# A minibinder for a Pseudoalteromonas Up-regulated in Daf-2 domain-containing protein

Target sequence: MSKGNLNVSITNLTGETIYDVSFLHNYKNDAYNEGRTATIEKGETIGVGEVTFWTESENDAANFWWVQFEHFETYYASQLGKFNCELTIDDKTSDGAVRIIVTLDEMTVTPPVSDPKSTKIKATKR

Starting binder sequence: SNLRRALRQALKEKKKMVAKMNKAIDKYGDDDSDDDLTEEEEADDAEHLRLYLAHMKALDAFEAALQ

Folding the sequences together gives this model.
């Protein structure tokens, strides 16, 4: 079992500036990572933090992701606890970063080597 | 001190929020569907957002105390 750490960025493809941007990452209830930034201009990519994870098995559902942001005074978020995108030993050793890409409808998590996965984003009530 | 109190509060609120995320992963982590949310899923999302906002408020207070 080996500990990995990767930088995380968020790319804003919503078509407008977004505000109050945050991500969460959880590894098998053993590690919790978060990052935030006040603004991301349209089309911009901003580094928002790091994630710590473990490379035990490629078949375990261990890496869960969540994002939220404000767009024109409405908050958007992905669904809690349902979105898994795995990180592997190849990601750990790659010198790359995880990219989170957001629109108003979708979050995509793109590891540096492993397959990307996407989930829905929806407007939330605040 | 105010700084230690602010840090303790921020850690307390973080722990609550993380616990909620962990419970949701236990309930839903094997479900990869894009189906509309059930009432239970919507309630869990709403409670998480409440805890998330409490954590963000406490974190903002801690960062302000560092200034």
């Amino acid at each position: 079992m080996s500990k990995g750490n990767l930088n995380v960025s968020i790319t804003n493809l919503t078509g407008e500036t977004i505000y109050d941007v945050s991500f969460l990452h959880n590894y098998k209830n053993d590690a919790y990572n978060e990052g935030r930034t006040a603004t991301i201009e349209k089309g911009e990519t901003i580094g928002v933090g790091e994630v710590t994870f473990w490379t035990e098995s490629e078949n375990d559902a261990a890496n869960f992701w969540w994002v939220q942001f404000e767009h024109f005074e409405t908050y958007y978020a992905s669904q809690l606890g349902k979105f898994n995108c795995e990180l592997t030993i190849d990601d750990k050793t790659s010198d790359g970063a995880v990219r989170i890409i957001v629109t108003l409808d979708e979050m995509t998590v793109t590891p540096p080597v492993s397959d990307p996965k996407s989930t829905k984003i929806k407007a939330t009530k605040r | 001190s105010n700084l230690r109190r602010a840090l303790r509060q921020a850690l307390k609120e973080k722990k609550k929020m993380v616990a909620k995320m962990n419970k949701a992963i236990d309930k839903y982590g094997d479900d990869d569907s894009d189906d509309d949310l059930t009432e239970e899923e919507e309630a869990d999302d709403a409670e998480h957002l409440r805890l998330y906002l409490a954590h963000m408020k406490a974190l903002d207070a801690f960062e302000a105390a560092l200034q």

All structures and changes in binding described here are computed predictions, not measurements.

## The binder's loop and second helix

Trial 1 makes the substitutions D36Y/E41L in the starting binder, the first incumbent. Loop residue D36 has no stable contact with the target, while E41, in helix 2, forms a salt bridge with target K82. In a word, the prediction is worse. Y36 lies against target Q79 and K122, and L41 trades the salt bridge for packing on Q79. Two hydrophobic side chains may suit this polar surface poorly, but their effects cannot be separated.

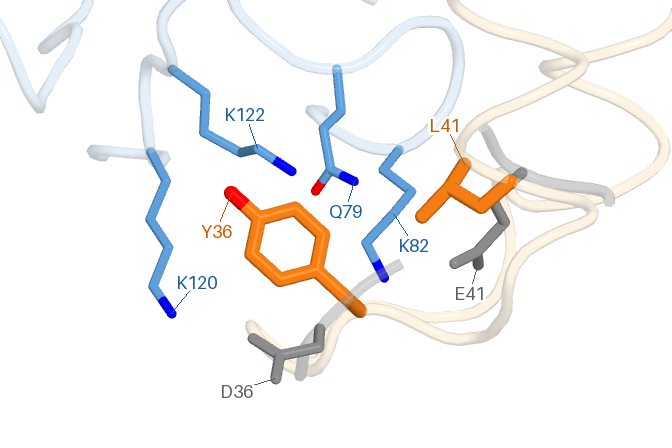
D36Y/E41L near target Q79, K82, K120 and K122, with old side chains in gray, new ones in orange and target residues in blue. Only one of the repeated predictions is pictured each time, with dashes for its possible hydrogen bonds; the discussion ignores those that don't recur across predictions.

Trial 2 combines Y28A/Y52R. In helix 1, Y28 rests against target K82; in helix 2, Y52 packs against target S22, W66 and Q68 and hydrogen-bonds to S22 and Q68. The variant's predicted interaction is far weaker than the incumbent's. No reliable binding arrangement emerges. Tyrosine offers both a flat ring and a hydroxyl, a combination neither replacement reproduces, although either loss could be responsible.

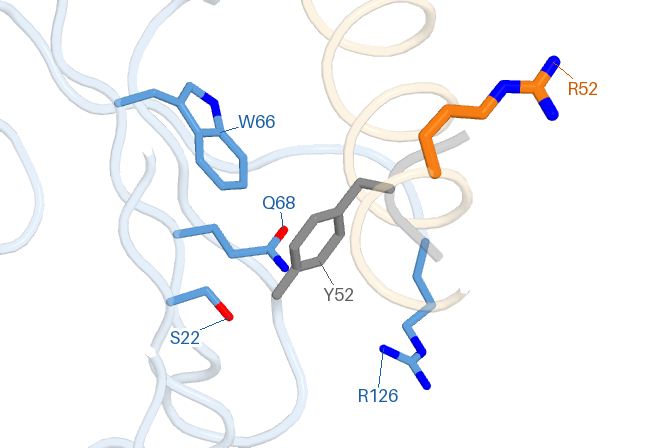
Y52R with target S22, W66, Q68 and R126.

Trial 3 tests E41K alone, reversing the charge that pairs with target K82. Against the incumbent, it likely ties on binding and is not kept. K41 packs against target Q79 and hydrogen-bonds to the backbone of L80, as binder D45 loses its own bond there. The salt bridge thus seems replaceable, and its loss alone is unlikely to explain trial 1.

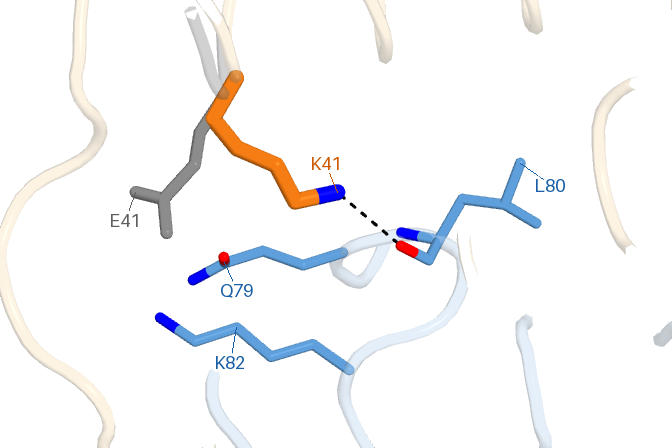
E41K with target Q79, L80 and K82.

In trial 4, L49A shortens a helix 2 side chain that touches target W66 and T124. The substitution is predicted to leave binding about the same, so leucine stays. A49 only grazes target R126, while binder Y52 gains contact with target L24 and loses its hydrogen bond to Q68. The leucine's packing apparently contributes little.

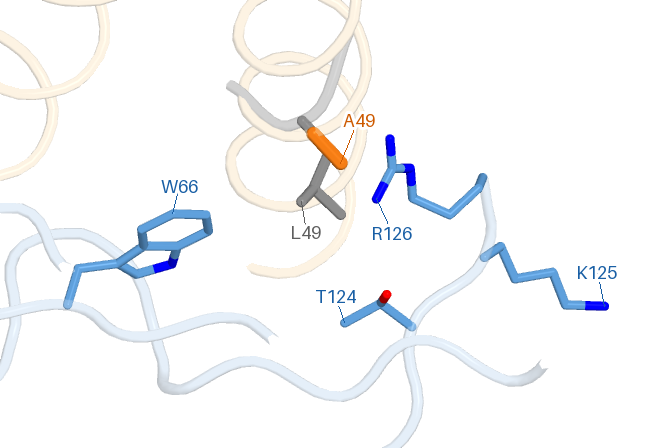
L49A with target W66, T124, K125 and R126.

## The first helix and the loop beyond it

Trial 5 introduces M21D in helix 1, where methionine packs against target L24, N26, F64 and L80. The one-word prediction is better, and the variant becomes the incumbent. D21 hydrogen-bonds to target Y32 and packs against Y32 and L80, while binder K14 exchanges its packing on Y32 for a salt bridge with target E34. Burying a carboxylate near hydrophobic residues is usually costly, but here the new polar contacts plausibly outweigh the lost packing.

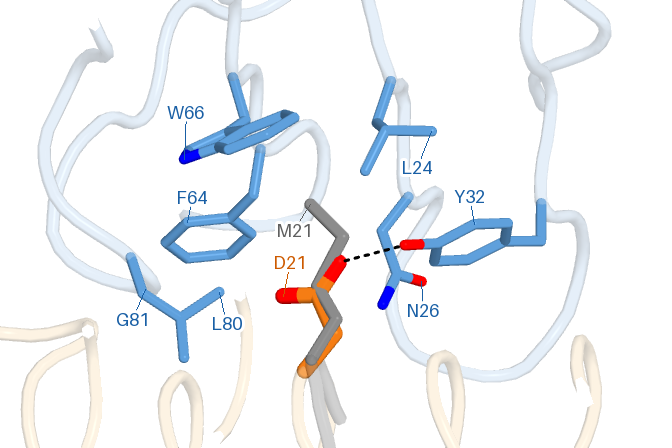
M21D with target L24, N26, Y32, F64, W66 and L80.

Trial 6 alters the loop with D32T/D35Q. D32 forms a salt bridge with target K117, and D35 has no persistent partner. The modelled interaction gains strength over the incumbent's, and both substitutions are carried forward. T32 packs against target F83, Q35 brushes K122, and binder D30 gains a hydrogen bond to the backbone of target N84, although binder D31 and D34 lose polar contacts. Removing two charges may help this very acidic loop settle, but neither substitution can be credited alone.

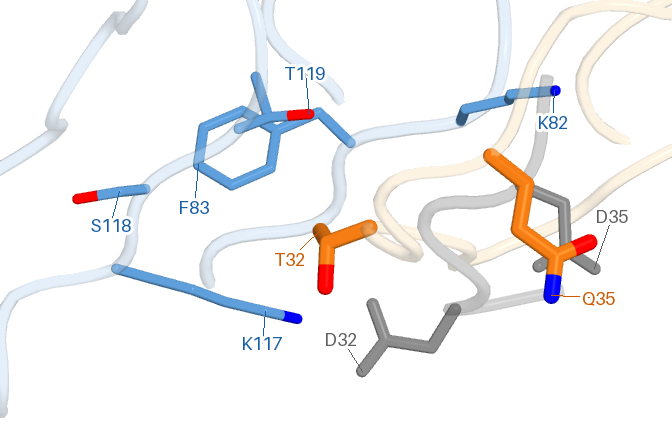
D32T/D35Q with target K82, F83 and K117, the old binder laid onto the new pose.

## Charged contacts at target E34 and R36

Trial 7, D60E, lengthens a helix 2 residue that forms a salt bridge with target R36. It likely loses to the incumbent on binding. E60 retains the charge but hardly reaches R36. The extra methylene probably displaces the carboxylate, a reminder that a conservative substitution need not conserve geometry.

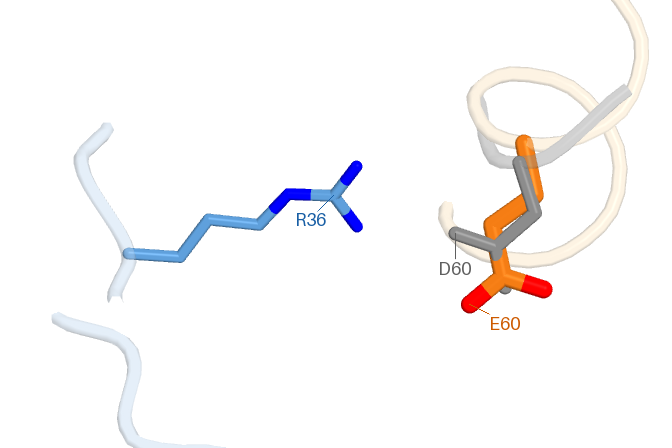
D60E with target R36.

Trial 8 makes K14Y in helix 1, where the lysine now both lies against target Y32 and pairs with E34. The substitution is predicted to weaken binding greatly. Y14 still packs against Y32 but cannot form the salt bridge, and binder M17 loses contact with target L24. Ring packing appears to be a poor exchange for a positive charge here.

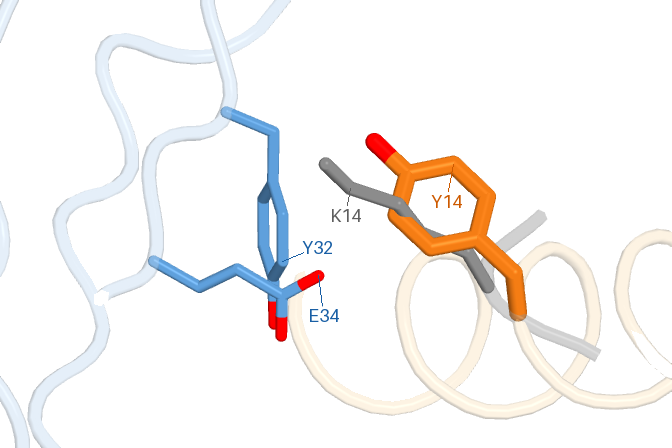
K14Y with target Y32 and E34.

In trial 9, E63M replaces another salt-bridge partner of target R36, near the end of helix 2. Summed up in a word, the prediction is neutral, and the incumbent stands. M63 makes no lasting target contact. With binder D60 still available to R36, this outer salt bridge may be redundant.

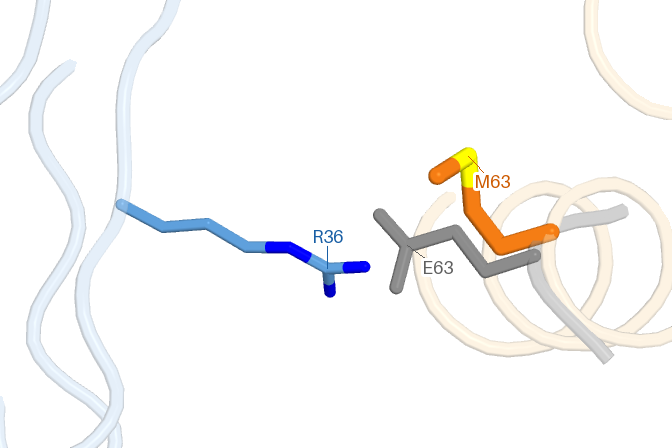
E63M with target R36.

## Around target N26 and Y32

Trial 10 pairs N22D/T32E. N22, in helix 1, hydrogen-bonds to target N26, and loop residue T32 packs against target F83. The variant is expected to interact far more weakly than the incumbent. It has no dependable modelled pose, so contacts cannot explain the loss. Adding two negative charges in and near the acidic loop may be unfavorable, although earlier incumbents accommodate aspartate at position 32.

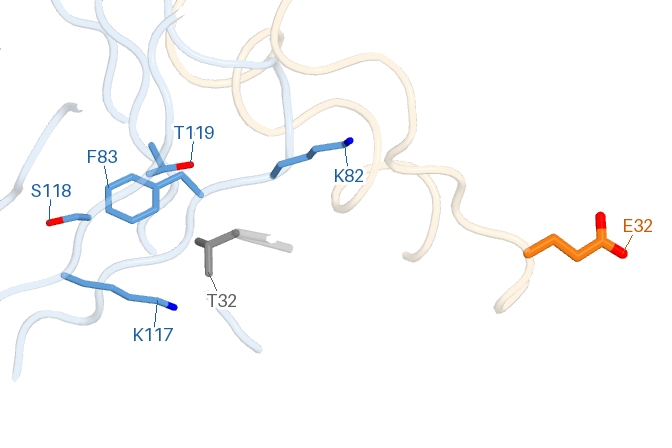
T32E with target K82, F83 and K117, the variant laid onto the earlier design's pose.

Trial 11 makes D21E/A24I in helix 1. D21 hydrogen-bonds to target Y32 and touches N26, Y32 and L80, while A24 touches L80. Against the incumbent, the pair likely loses on binding. Both new residues still contact L80, but E21 bonds to N26 instead of Y32, and the salt bridge from binder K14 to target E34 disappears. Either larger side chain could be disturbing the fit.

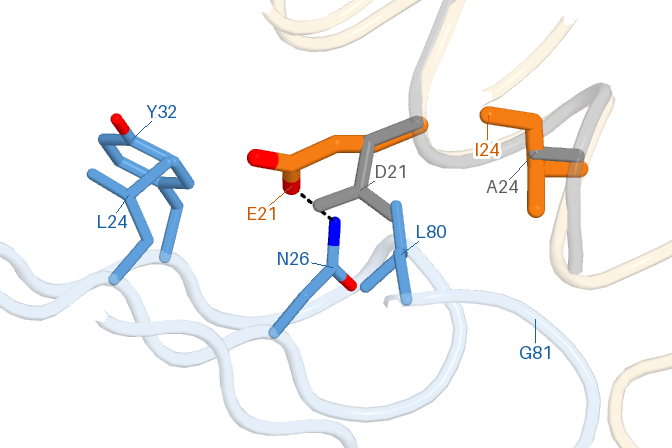
D21E/A24I with target L24, N26, Y32, L80 and G81.

Trial 12, K14R, returns to the lysine that contacts target Y32 and E34. Predicted binding is essentially unchanged, so lysine remains. R14 preserves both contacts and hydrogen-bonds to the backbone of Y32. Taken with K14Y, this suggests that the position needs a long, positively charged side chain, and that either one serves.

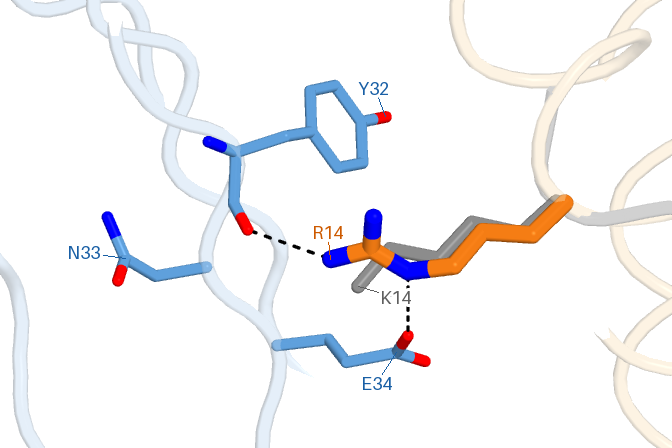
K14R with target Y32, N33 and E34.

Trial 13 uses D21L to change only the aspartate that bonds to target Y32 and packs beside N26 and L80. In brief, the prediction is much worse. L21 still touches N26 and L80, but the bond to Y32 is gone, as is the salt bridge from binder K14 to target E34. Of methionine, aspartate, glutamate and leucine, only aspartate supports these two contacts, which suggests that both its short reach and its polarity matter.

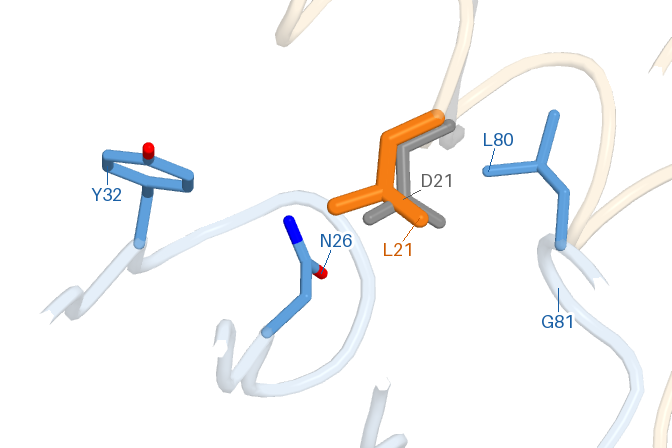
D21L with target N26, Y32, L80 and G81.

## Around target L24, W66 and L80

Trial 14 introduces H48F in helix 2, where histidine lies against target W66 and L80. The variant's computed interaction is stronger than the incumbent's, and it takes over as incumbent. F48 keeps both contacts and also reaches target L24. Elsewhere, binder D21 gains a hydrogen bond to target N26, and binder D31 regains a salt bridge with target K82. A larger, nonpolar ring probably covers this hydrophobic patch more fully than imidazole does.

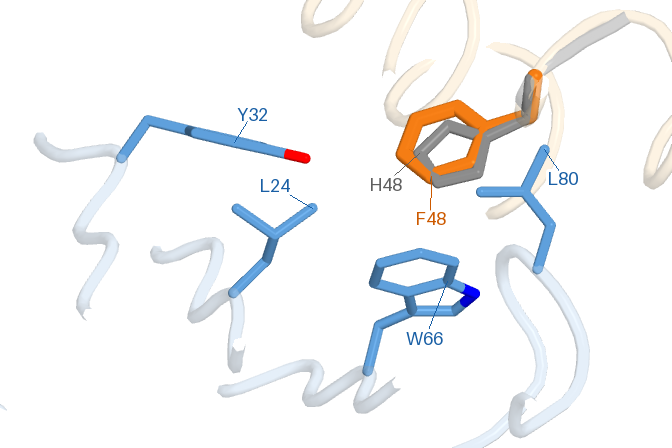
H48F with target L24, Y32, W66 and L80.

In trial 15, M17V replaces a helix 1 residue that spans target L24 and Y32. It likely loses to the incumbent by a wide margin. V17 touches only Y32, while binder Y52 picks up contact with L24 and loses its hydrogen bond to target Q68. Valine seems too short to fill the space, and its β-branching also suits a helix less well.

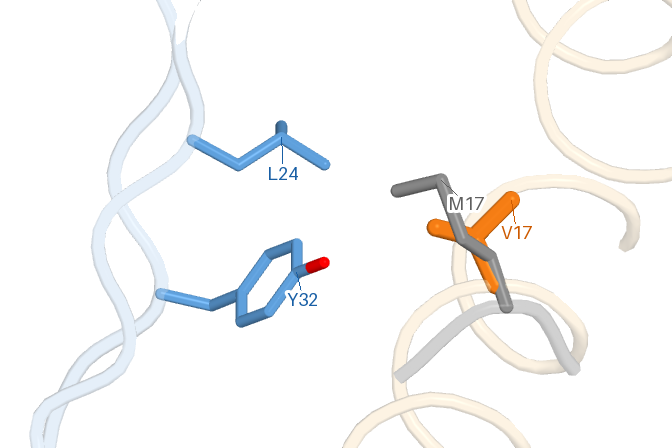
M17V with target L24 and Y32.

Trial 16 combines D45N/F48I in helix 2. D45 touches target Q79 and hydrogen-bonds to the backbone of L80, and F48 covers target L24, W66 and L80. The pair is predicted to weaken binding sharply. N45 retains the aspartate's contacts, whereas I48 reaches only L80, and binder G29 and D30 lose polar contacts with the target. Losing the ring is the more apparent cause, but an effect of the lost charge cannot be excluded.

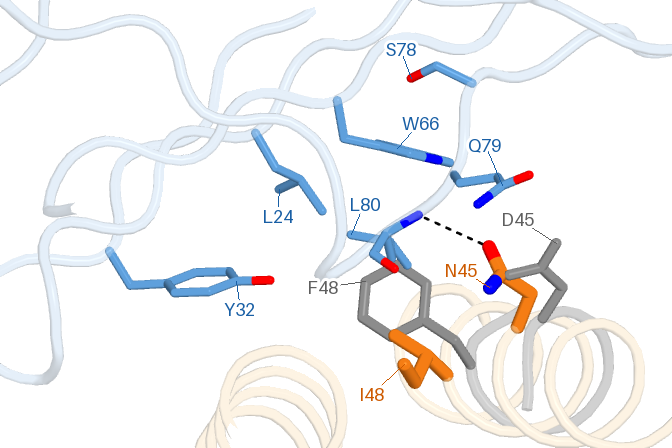
D45N/F48I with target L24, W66, Q79 and L80.

Trial 17, I25L, exchanges isomers at a helix 1 position that packs against target N26, F64 and G81. The prediction, in short, is far worse. L25 keeps F64 and G81 but no longer touches N26. The position of the branch may matter for a close fit, although this small change in contacts hardly explains so large a loss.

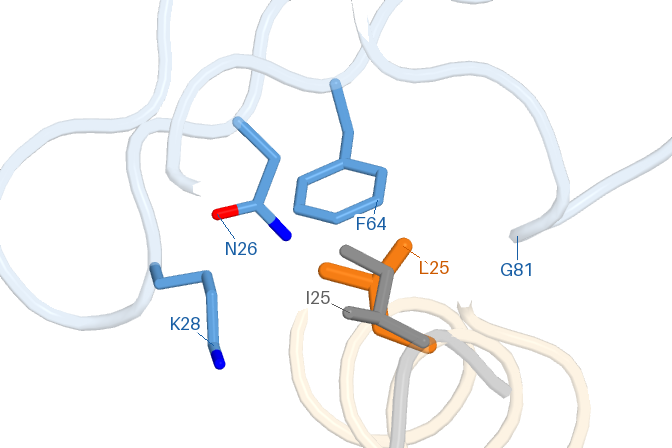
I25L with target N26, K28, F64 and G81.

Trial 18 makes M17H/D30A. M17 packs against target L24 and Y32, while loop residue D30 hydrogen-bonds to the backbone of target N84 and forms a salt bridge with K117. The modelled interaction is much weaker than the incumbent's. The binder shifts, neither new residue holds a target contact, and binder D21 loses its bonds to target N26 and Y32. Two anchoring points seem to be lost together, so the share due to each is unknown.

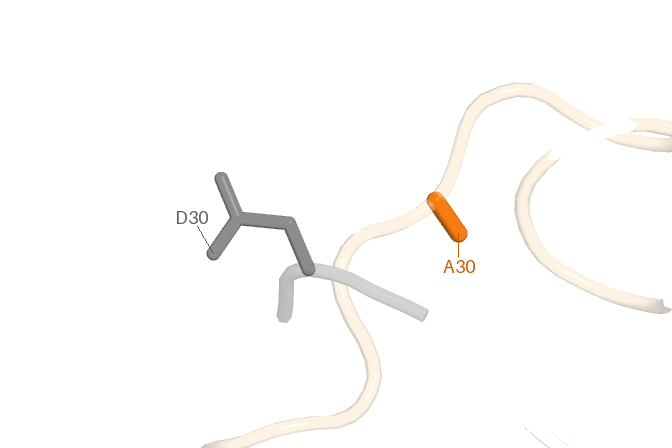
D30A, with the old binder laid onto the new pose and no target residue close enough to be drawn.

## The assembled interface

The best design is the incumbent from trial 14, carrying M21D/D32T/D35Q/H48F. Its interface is modelled with confidence, and it is predicted to bind far better than the starting design.

Final binder sequence: SNLRRALRQALKEKKKMVAKDNKAIDKYGDDTSDQDLTEEEEADDAEFLRLYLAHMKALDAFEAALQ

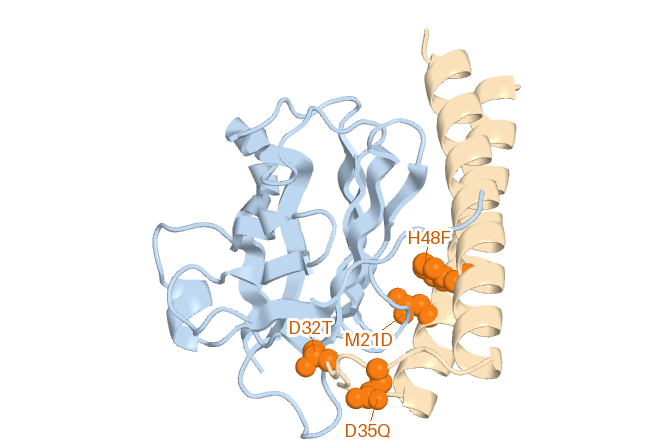
The whole final complex, with the target in pale blue, the binder in pale orange and side chains that differ from the start as orange spheres.

The predictions favor a binder that covers the target's L24, F64, W66 and L80 with well-fitted nonpolar side chains: a long methionine at binder position 17, isoleucine at 25 and phenylalanine at 48. Around this core, they favor a short aspartate at 21 for target Y32 and N26, lysine or arginine at 14 for target E34, and aspartate at 60 for target R36.

Evidence from paired substitutions, which is less direct, supports keeping binder Y28, Y52 and D30, and reducing the loop's negative charge with T32 and Q35 together. Binder positions 41, 49 and 63 each tolerate a markedly different residue. The predictions argue against shortening the side chain at 17, removing the charge at 14, placing a hydrophobic residue at 21, and assuming that similar residues are interchangeable at 25 or 60.